Fitting an antibody to a STAS domain

How does a binder cover a surface where oily side chains sit right beside charged ones? Burying the oily groups is favorable, but burying a charge is costly unless a partner replaces the water it loses. That is the problem posed by this largely helical site on a STAS domain-containing protein from Spartinivicinus. Every complex here is a computer model, and every binding outcome is a prediction drawn from such models, with nothing measured.

Target sequence: MPLLTYNHLNARVFKAPPSIDSSTIHRLGKDITDSAADVVLDCRFTDYIDVTGFRWLMNIQEKQQYKGKDMALVNVTGDFLRLLSVLHANHLLQIYDDIESYITHKEYS

Starting antibody Fv: VH: QVQLQQSGPGLVKPSQTLSLTCAISGDSISNLLANWNWIRQSPSRGLEWLGRIYYFVDWENDYALSVKSRITINPDTSKNQFSLQLNSVTPEDTAVYYCARGGLPTPSEGDIWGQGTLVTVSS VL: DIQMTQSPSSLSASVGDRVTITCRASQTISKYFAWYQQKPGKAPKLLIYAASSLQSGVPSRFSGSGSGTDFTLTISSLQPEDFATYYCQQNLLTGTFGQGTKVEIK

Structure prediction before any mutation:
Amino acid sequence: MPLLTYNHLNARVFKAPPSIDSSTIHRLGKDITDSAADVVLDCRFTDYIDVTGFRWLMNIQEKQQYKGKDMALVNVTGDFLRLLSVLHANHLLQIYDDIESYITHKEYS
Amino acid sequence: QVQLQQSGPGLVKPSQTLSLTCAISGDSISNLLANWNWIRQSPSRGLEWLGRIYYFVDWENDYALSVKSRITINPDTSKNQFSLQLNSVTPEDTAVYYCARGGLPTPSEGDIWGQGTLVTVSS
Amino acid sequence: DIQMTQSPSSLSASVGDRVTITCRASQTISKYFAWYQQKPGKAPKLLIYAASSLQSGVPSRFSGSGSGTDFTLTISSLQPEDFATYYCQQNLLTGTFGQGTKVEIK
């Protein structure tokens, strides 16, 4: 996984699977759940999430926030964005159009 | 509407185990977005979060450090209930005990509360 | 555990006053933070969740602000039914409460 560094930002970018659900979360290793750096999930190929997958994302975000680190989603597609909106993700998760939007936000924050 | 109904004895002798039950109506204990909490309140310590249980792949617990060695919270899915057990109680455990629902989409530990149970620890 | 330090412990105010209560977390907690109101003999009632979001049924004179470590509850124009004790709570992985602020009639 590449380490993303822009103007002293350190983040790890992970490719999210096509489906984030009970069948896939166990394969997404401890690299994401135990990351010491900020986590960015690249969701360009993701088109499904269920309630178990959403709870998994929330657990990662809480663990990251407890360590003073972030978790963000980028390249979220229309179908996936619609599912996240049903779960009120705009209030709970950090979502950006792409990697550049994330970097810009972090640099000018 | 979601309601939480508590039950259990109000008097417990020192060194014994405090046991309370919280019955859930209008929601499922297995709701993947919910956390199920025990909280107590005493004049000397105010509101004190004791711990929670929730279902994610399997049952998960988080306990406050102050009681971690003595506390157990268990689900009973068949009865749609969860319980509190607090071992080796002392008079300092005298409090009003509440169960509460929290979690998502309203990230809090208490959007719905039980009625409260006064538990007195006395010989 | 994350400690929550609430201030003041009590205050006296008149109907119509603007009231401000603060809470500080021992570490950054983002917006994993809530405010509760409690009246004697009753369970706490959720007012504000996610630091600034108003719970359904709570009057708009209540507002919350803050992110990170410093949080504020404001009552813009105190009403007779607002004399109560107010508690803050962090809910990042655990659920630690502040000590409470009793708001009394002057």

Residues are numbered sequentially along each chain, without an antibody numbering scheme. Each step is made on the running best, which at first is the starting design.

1. Q: Briefly: heavy-chain L33V + light-chain Y32N, and predicted binding? A: Greatly impaired. Heavy-chain Leu33, in CDR-H1, rests against target Val51 and Phe54. Light-chain Tyr32, in CDR-L1, hydrogen-bonds to target Gln61 and lies against Glu62 and Gln65. Both replacements are shorter and may fall short of these partners, but the variant has no reliable pose in which to check. Neither swap is kept.

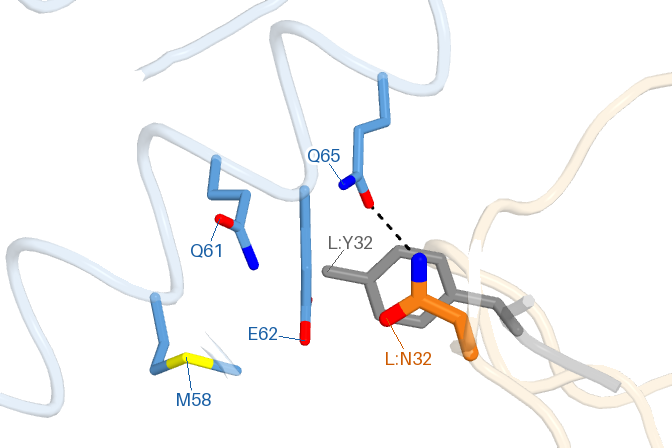
Light-chain Y32N near target Met58, Gln61, Glu62 and Gln65, with the old side chain gray, the new one orange and target residues blue. Here and below, any dashes link polar atoms that lie close in one sampled model; some don't hold up in repeat predictions, and the text doesn't count them.

2. Q: Summarise the predicted binding consequence of heavy-chain Y54W + light-chain L92H. A: Sharply reduced binding. Heavy-chain Tyr54, in CDR-H2, leans on target Arg55, while light-chain Leu92, in CDR-L3, sits against target Glu62, Gln65 and Tyr66. Tryptophan demands more room, and histidine puts a polar ring where a hydrocarbon was. Either could disturb the fit, and the model cannot place the variant with confidence. The starting design stays.

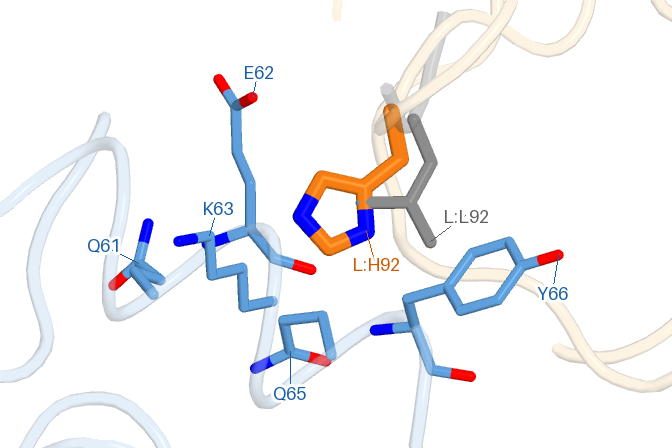
Light-chain L92H, laid onto the earlier design's pose, beside target Glu62, Gln65 and Tyr66.

3. Q: Does heavy-chain L32I + L33P push the predicted affinity up or down? A: Down, a long way. These CDR-H1 leucines both touch target Val51, and the backbone of heavy-chain Leu32 hydrogen-bonds to target Arg55. Isoleucine branches close to the backbone and proline restricts it, so the pair may reshape the loop that makes this bond. That is only an inference, since no dependable pose emerges, and both swaps are dropped.

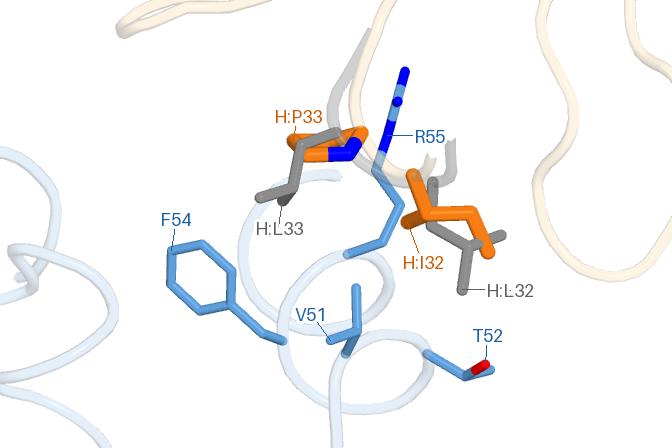
Heavy-chain L32I + L33P, laid onto the earlier design's pose, with target Val51, Thr52, Phe54 and Arg55.

4. Q: Tell me whether heavy-chain L33F + light-chain L92A affects how the antibody is expected to bind. A: It seems to: binding weakens severely. A large ring replaces the leucine facing target Val51 and Phe54, and a mere methyl replaces the one facing target Glu62, Gln65 and Tyr66. Crowding at one spot and a gap at the other are both plausible, but the docking is too uncertain to tell. The running best is unchanged.

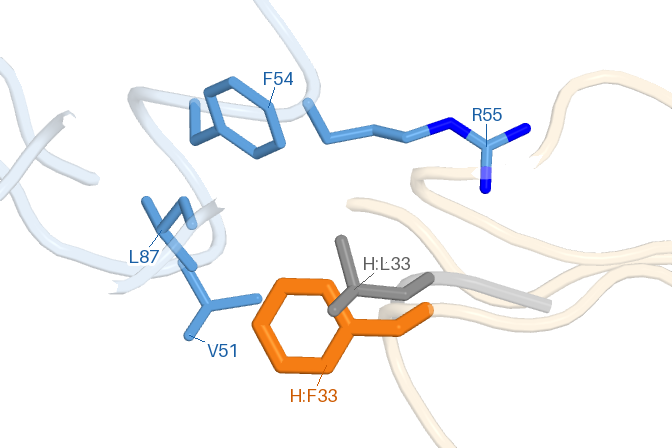
Heavy-chain L33F, laid onto the earlier design's pose, near target Val51, Phe54, Arg55 and Leu87.

5. Q: Explain what heavy-chain R52G + light-chain L93Y does to modelled binding. A: It impairs binding badly. Heavy-chain Arg52, in CDR-H2, only grazes target Glu62, but glycine removes a positive charge near that acid and may loosen the loop. Light-chain Leu93, in CDR-L3, nestles against target Glu62 and Tyr66, where tyrosine would need extra space. With no credible pose, we cannot divide the blame, and we keep neither.

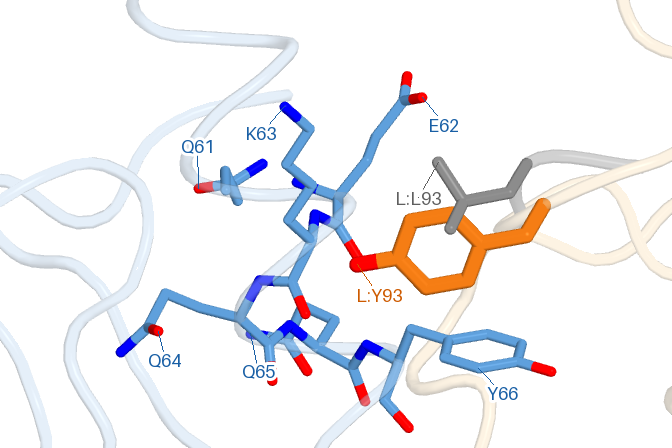
Light-chain L93Y, laid onto the earlier design's pose, facing target Glu62, Lys63 and Tyr66.

6. Q: In a word or two: heavy-chain R52N + L104F, and predicted binding? A: Impaired. At heavy-chain position 104, in CDR-H3, phenylalanine covers target Phe54 and Met58 just as leucine did. Heavy-chain Asn52 makes no lasting contact with the target, whereas arginine brushed Glu62. Losing that long, positive side chain may be the cost, though the contacts change too little to settle it. The pair is set aside.

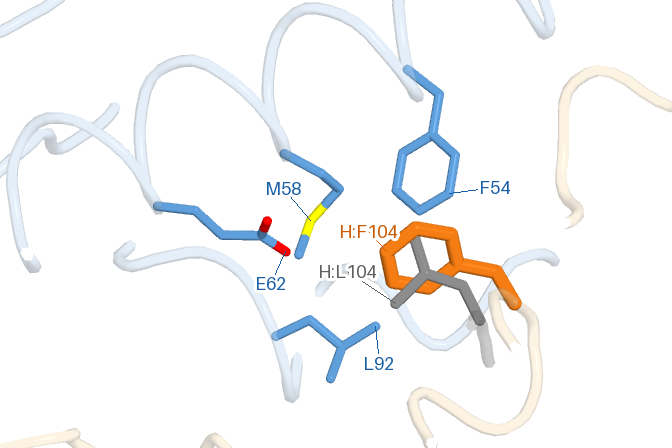
Heavy-chain L104F with target Phe54, Met58, Glu62 and Leu92.

7. Q: What is the computed binding consequence of light-chain T28I + Y32F? A: Reduced binding. Light-chain position 28, in CDR-L1, only skims target Gln65 with either side chain. Light-chain Phe32 lies against target Gln61, Glu62 and Leu92, but it lacks the hydroxyl for a hydrogen bond to Gln61 and leaves Gln65. Meanwhile, contact with target Thr52 passes from heavy-chain Phe56 to heavy-chain Leu32. Two hydroxyls have gone from beside a polar surface, which may explain the decline. The starting design remains the running best.

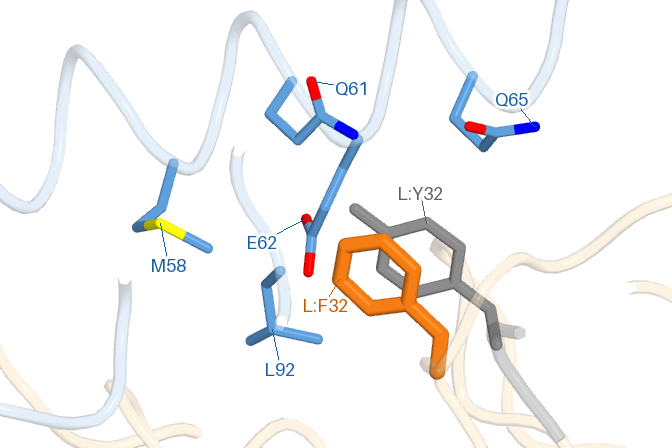
Light-chain Y32F among target Met58, Gln61, Glu62, Gln65 and Leu92.

8. Q: Which way does heavy-chain F56Y + light-chain L92V move the predicted affinity? A: Steeply down. Heavy-chain Phe56, in CDR-H2, fits among target Ile25, Thr52, Arg55 and Trp56, and tyrosine adds a hydroxyl that needs both room and a partner. Valine shortens the light-chain side chain that reaches target Tyr66. The model settles on no convincing arrangement, so either could be responsible, and neither goes forward.

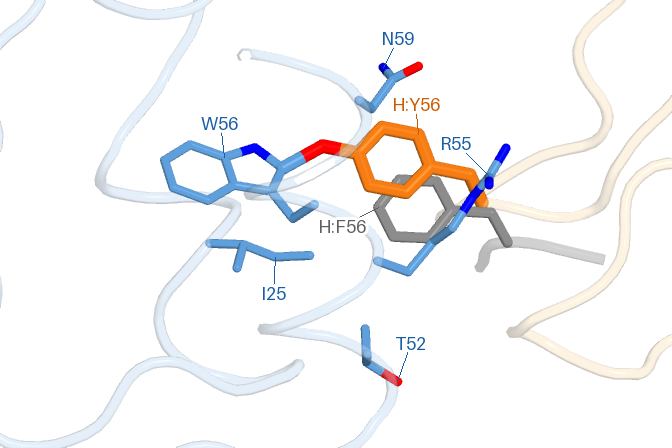
Heavy-chain F56Y near target Ile25, Thr52, Arg55, Trp56 and Asn59.

9. Q: Tell me whether heavy-chain P105L + light-chain L92F affects predicted binding. A: It appears to: binding becomes much weaker. Heavy-chain Pro105 touches target His88 and probably stiffens CDR-H3, which leucine would not do. Phenylalanine adds bulk opposite target Glu62, Gln65 and Tyr66. The pose is unresolved and the pair is discarded. Notice that replacing light-chain Leu92 has gone badly with histidine, alanine, valine and phenylalanine, though always alongside another swap.

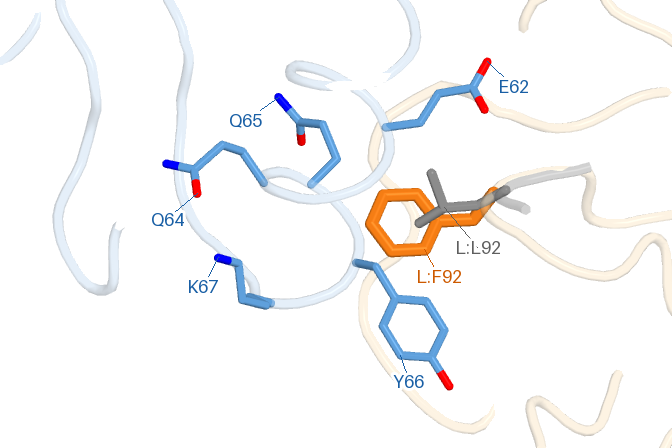
Light-chain L92F, laid onto the earlier design's pose, beside target Glu62, Gln65 and Tyr66.

10. Q: Explain what heavy-chain Y54E + F56I does to computed binding. A: It leaves binding about unchanged. Heavy-chain Glu54 forms a salt bridge with target Arg55, where tyrosine simply leaned on it. Heavy-chain Ile56 keeps target Arg55 and Trp56 but gives up Ile25 and Thr52. Elsewhere, light-chain Asp1 gains a hydrogen bond to target Tyr66, while heavy-chain Asn35 loses its bond to target Arg55. Heavy-chain Leu33 also leaves target Phe54, and light-chain Leu93 leaves target Glu62. Gains and losses seem to cancel, and the running best stands.

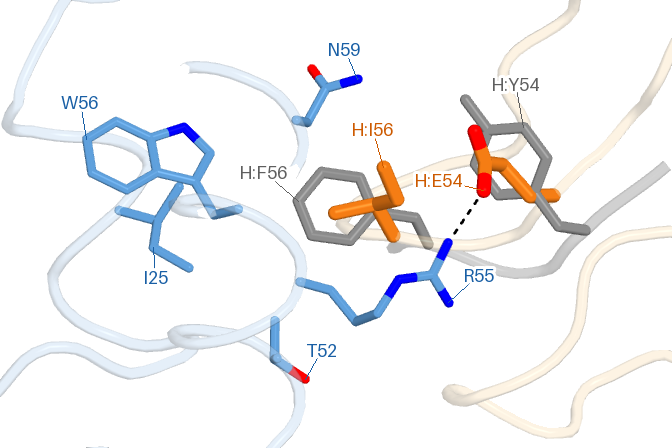
Heavy-chain Y54E + F56I with target Ile25, Thr52, Arg55, Trp56 and Asn59.

11. Q: Briefly: heavy-chain L33Y + light-chain Y32V, and modelled binding? A: Heavily impaired. A bulky ring with a polar tip replaces leucine beside the oily target Val51 and Phe54. In the light chain, valine has neither tyrosine's reach nor its hydroxyl for target Gln61. Both could be mismatches, but there is no trustworthy pose to show it, and both are left behind.

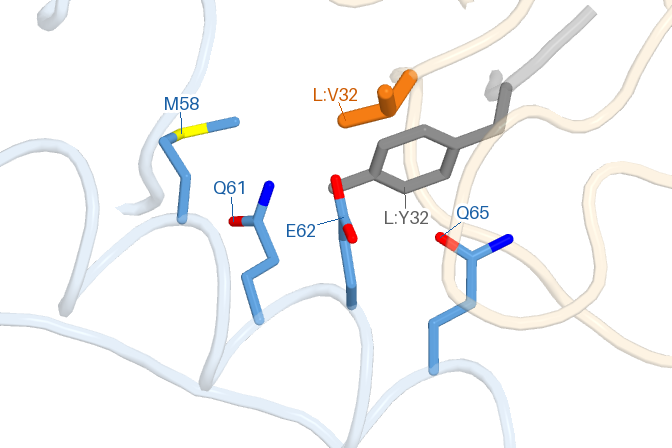
Light-chain Y32V near target Met58, Gln61, Glu62 and Gln65.

12. Q: Summarise the expected binding consequence of heavy-chain F56N + L104F. A: Enhanced binding. Heavy-chain Asn56 gives up the ring's contacts with target Ile25 and Trp56, but stays against Thr52 and Arg55 and hydrogen-bonds to the Thr52 backbone. Heavy-chain Phe104 keeps target Phe54 and Met58 and adds Arg55, whose flat, charged tip generally pairs well with aromatic rings. Other contacts shift too: heavy-chain Val57 meets target Ser22, heavy-chain Pro105 meets target Leu92, and light-chain Asp1 hydrogen-bonds to target Tyr66. Heavy-chain Leu33 lets go of target Val51 and Phe54, and heavy-chain Asn35 loses its bond to target Arg55. Perhaps the smaller residue at 56 lets the antibody settle differently. Since L104F was also part of the decline in step 6, the credit belongs to the pair, which becomes the running best.

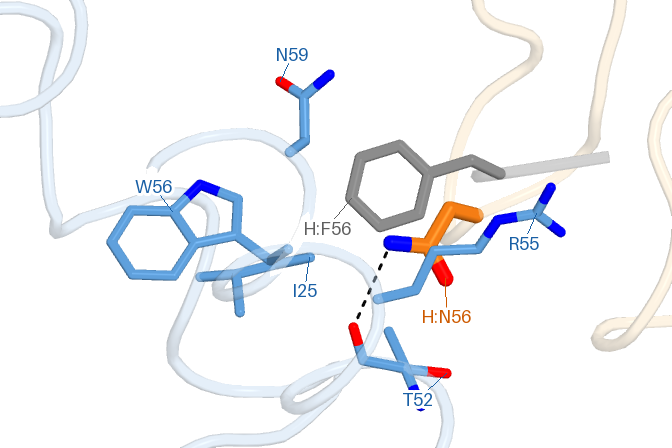
Heavy-chain F56N with target Ile25, Thr52, Arg55, Trp56 and Asn59.

13. Q: Does heavy-chain N56I + P107L send the predicted affinity up or down? A: Down. Heavy-chain Ile56 lies against target Arg55, Trp56 and Asn59, but its side chain cannot make the hydrogen bond to the Thr52 backbone. In CDR-H3, Pro107 was just brushing target Glu62, and leucine finds no stable contact. A salt bridge appears between heavy-chain Arg52 and target Glu62, yet it apparently cannot offset the lost bond, a looser loop, or both. The step 12 design stays.

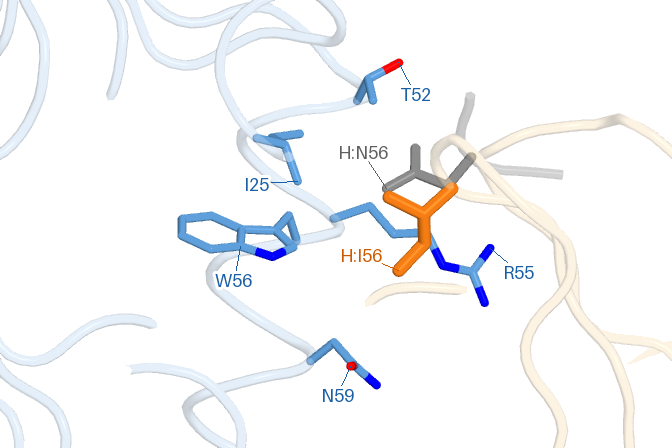
Heavy-chain N56I near target Ile25, Thr52, Arg55, Trp56 and Asn59.

14. Q: Tell me whether heavy-chain N56M + light-chain L93G affects how the antibody is predicted to bind. A: It seems to: binding weakens greatly. Heavy-chain Met56 reaches target Ile25, Arg55 and Trp56 but forfeits the bond to Thr52. Light-chain Leu93 was resting on target Lys63 and Tyr66, whereas glycine hardly reaches even Glu62. Heavy-chain Asn35 regains its bond to target Arg55, and heavy-chain Arg52 pairs with target Glu62, without rescuing the design. Uncovering target Tyr66 may be why this falls further than step 13, though the other swaps differ too. Neither is kept.

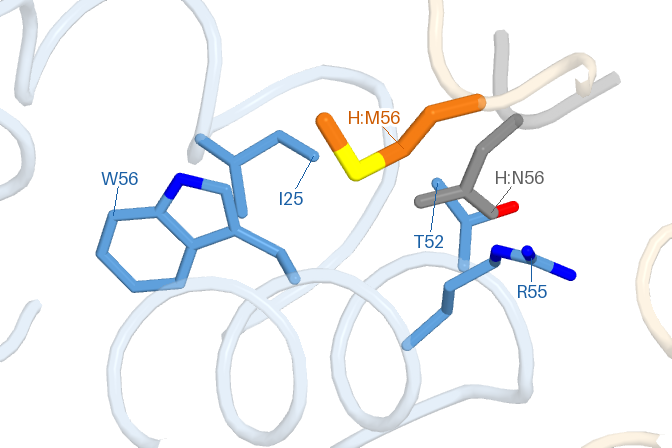
Heavy-chain N56M beside target Ile25, Thr52, Arg55 and Trp56.

15. Q: Explain what heavy-chain T106F + D111A does to predicted binding. A: It enhances binding. Neither CDR-H3 position had a persistent contact with the target. Now heavy-chain Phe106 rests on target Leu92, an oily loop residue well suited to a ring. Heavy-chain Ala111 still makes no lasting contact, so any effect of removing the charge is presumably indirect. Heavy-chain Pro105 loses a contact with target Phe54, and light-chain Tyr32 loses its hydrogen bond to target Gln61, so that bond seems dispensable here. The new ring is the most visible explanation, although it is never tested alone. Both swaps join the running best.

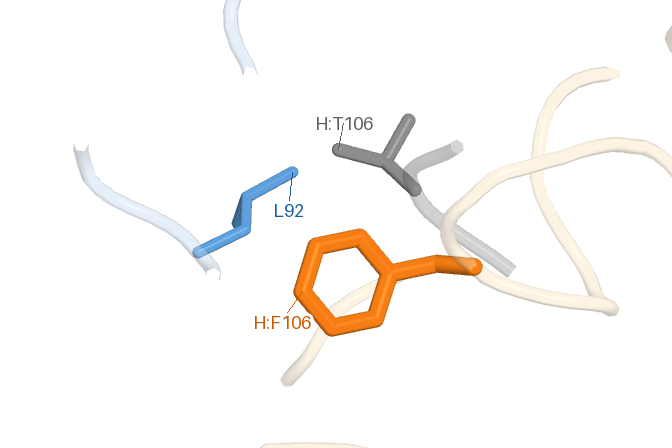
Heavy-chain T106F with target Leu92.

The best design overall is that of step 15, carrying heavy-chain F56N + L104F + T106F + D111A and an unchanged light chain. It is predicted to bind far better than the starting design, and its interface is modelled with confidence.

Final antibody Fv: VH: QVQLQQSGPGLVKPSQTLSLTCAISGDSISNLLANWNWIRQSPSRGLEWLGRIYYNVDWENDYALSVKSRITINPDTSKNQFSLQLNSVTPEDTAVYYCARGGFPFPSEGAIWGQGTLVTVSS VL: DIQMTQSPSSLSASVGDRVTITCRASQTISKYFAWYQQKPGKAPKLLIYAASSLQSGVPSRFSGSGSGTDFTLTISSLQPEDFATYYCQQNLLTGTFGQGTKVEIK

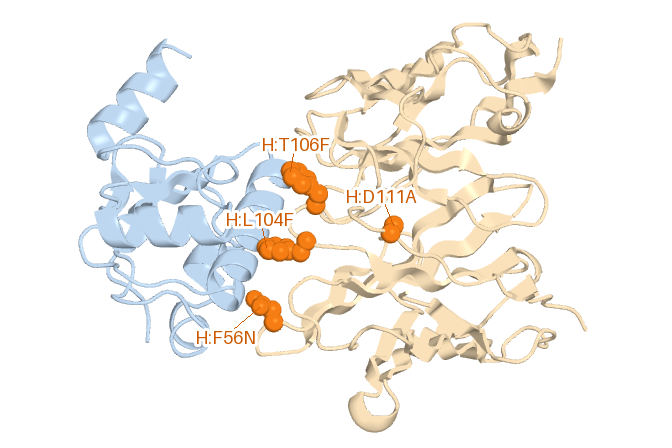
The whole final complex, with the target pale blue, the binder pale orange and the side chains that differ from the start as orange spheres.

So what does this target want? The predictions favor surrounding target Arg55 with backbone hydrogen bonds from heavy-chain Leu32 and Ala34 and with the rings of heavy-chain Tyr54 and Phe104. Tyr54 also hydrogen-bonds to target Asn59. At heavy-chain position 56 they favor, in the company of Phe104, a small polar side chain that bonds to the target Thr52 backbone. Oily surfaces take oily partners: heavy-chain Phe104 on target Phe54 and Met58, heavy-chain Pro105 and Phe106 on target Leu92, and heavy-chain Val57 by target Ser22, Ile25 and His26. Target Glu62 takes a positive partner, heavy-chain Arg52, and the ring of light-chain Tyr32. Target Tyr66 is held by light-chain Ile2, Leu92 and Leu93, with hydrogen bonds from light-chain Asp1 and Gln27.

The predictions argue against resizing the leucines at light-chain 92 and 93 or heavy-chain 33, replacing heavy-chain Arg52 or light-chain Tyr32, removing the CDR-H3 prolines, or trading heavy-chain Asn56 for an oily side chain. Each warning comes from paired swaps, so it marks a risk without proving a single cause.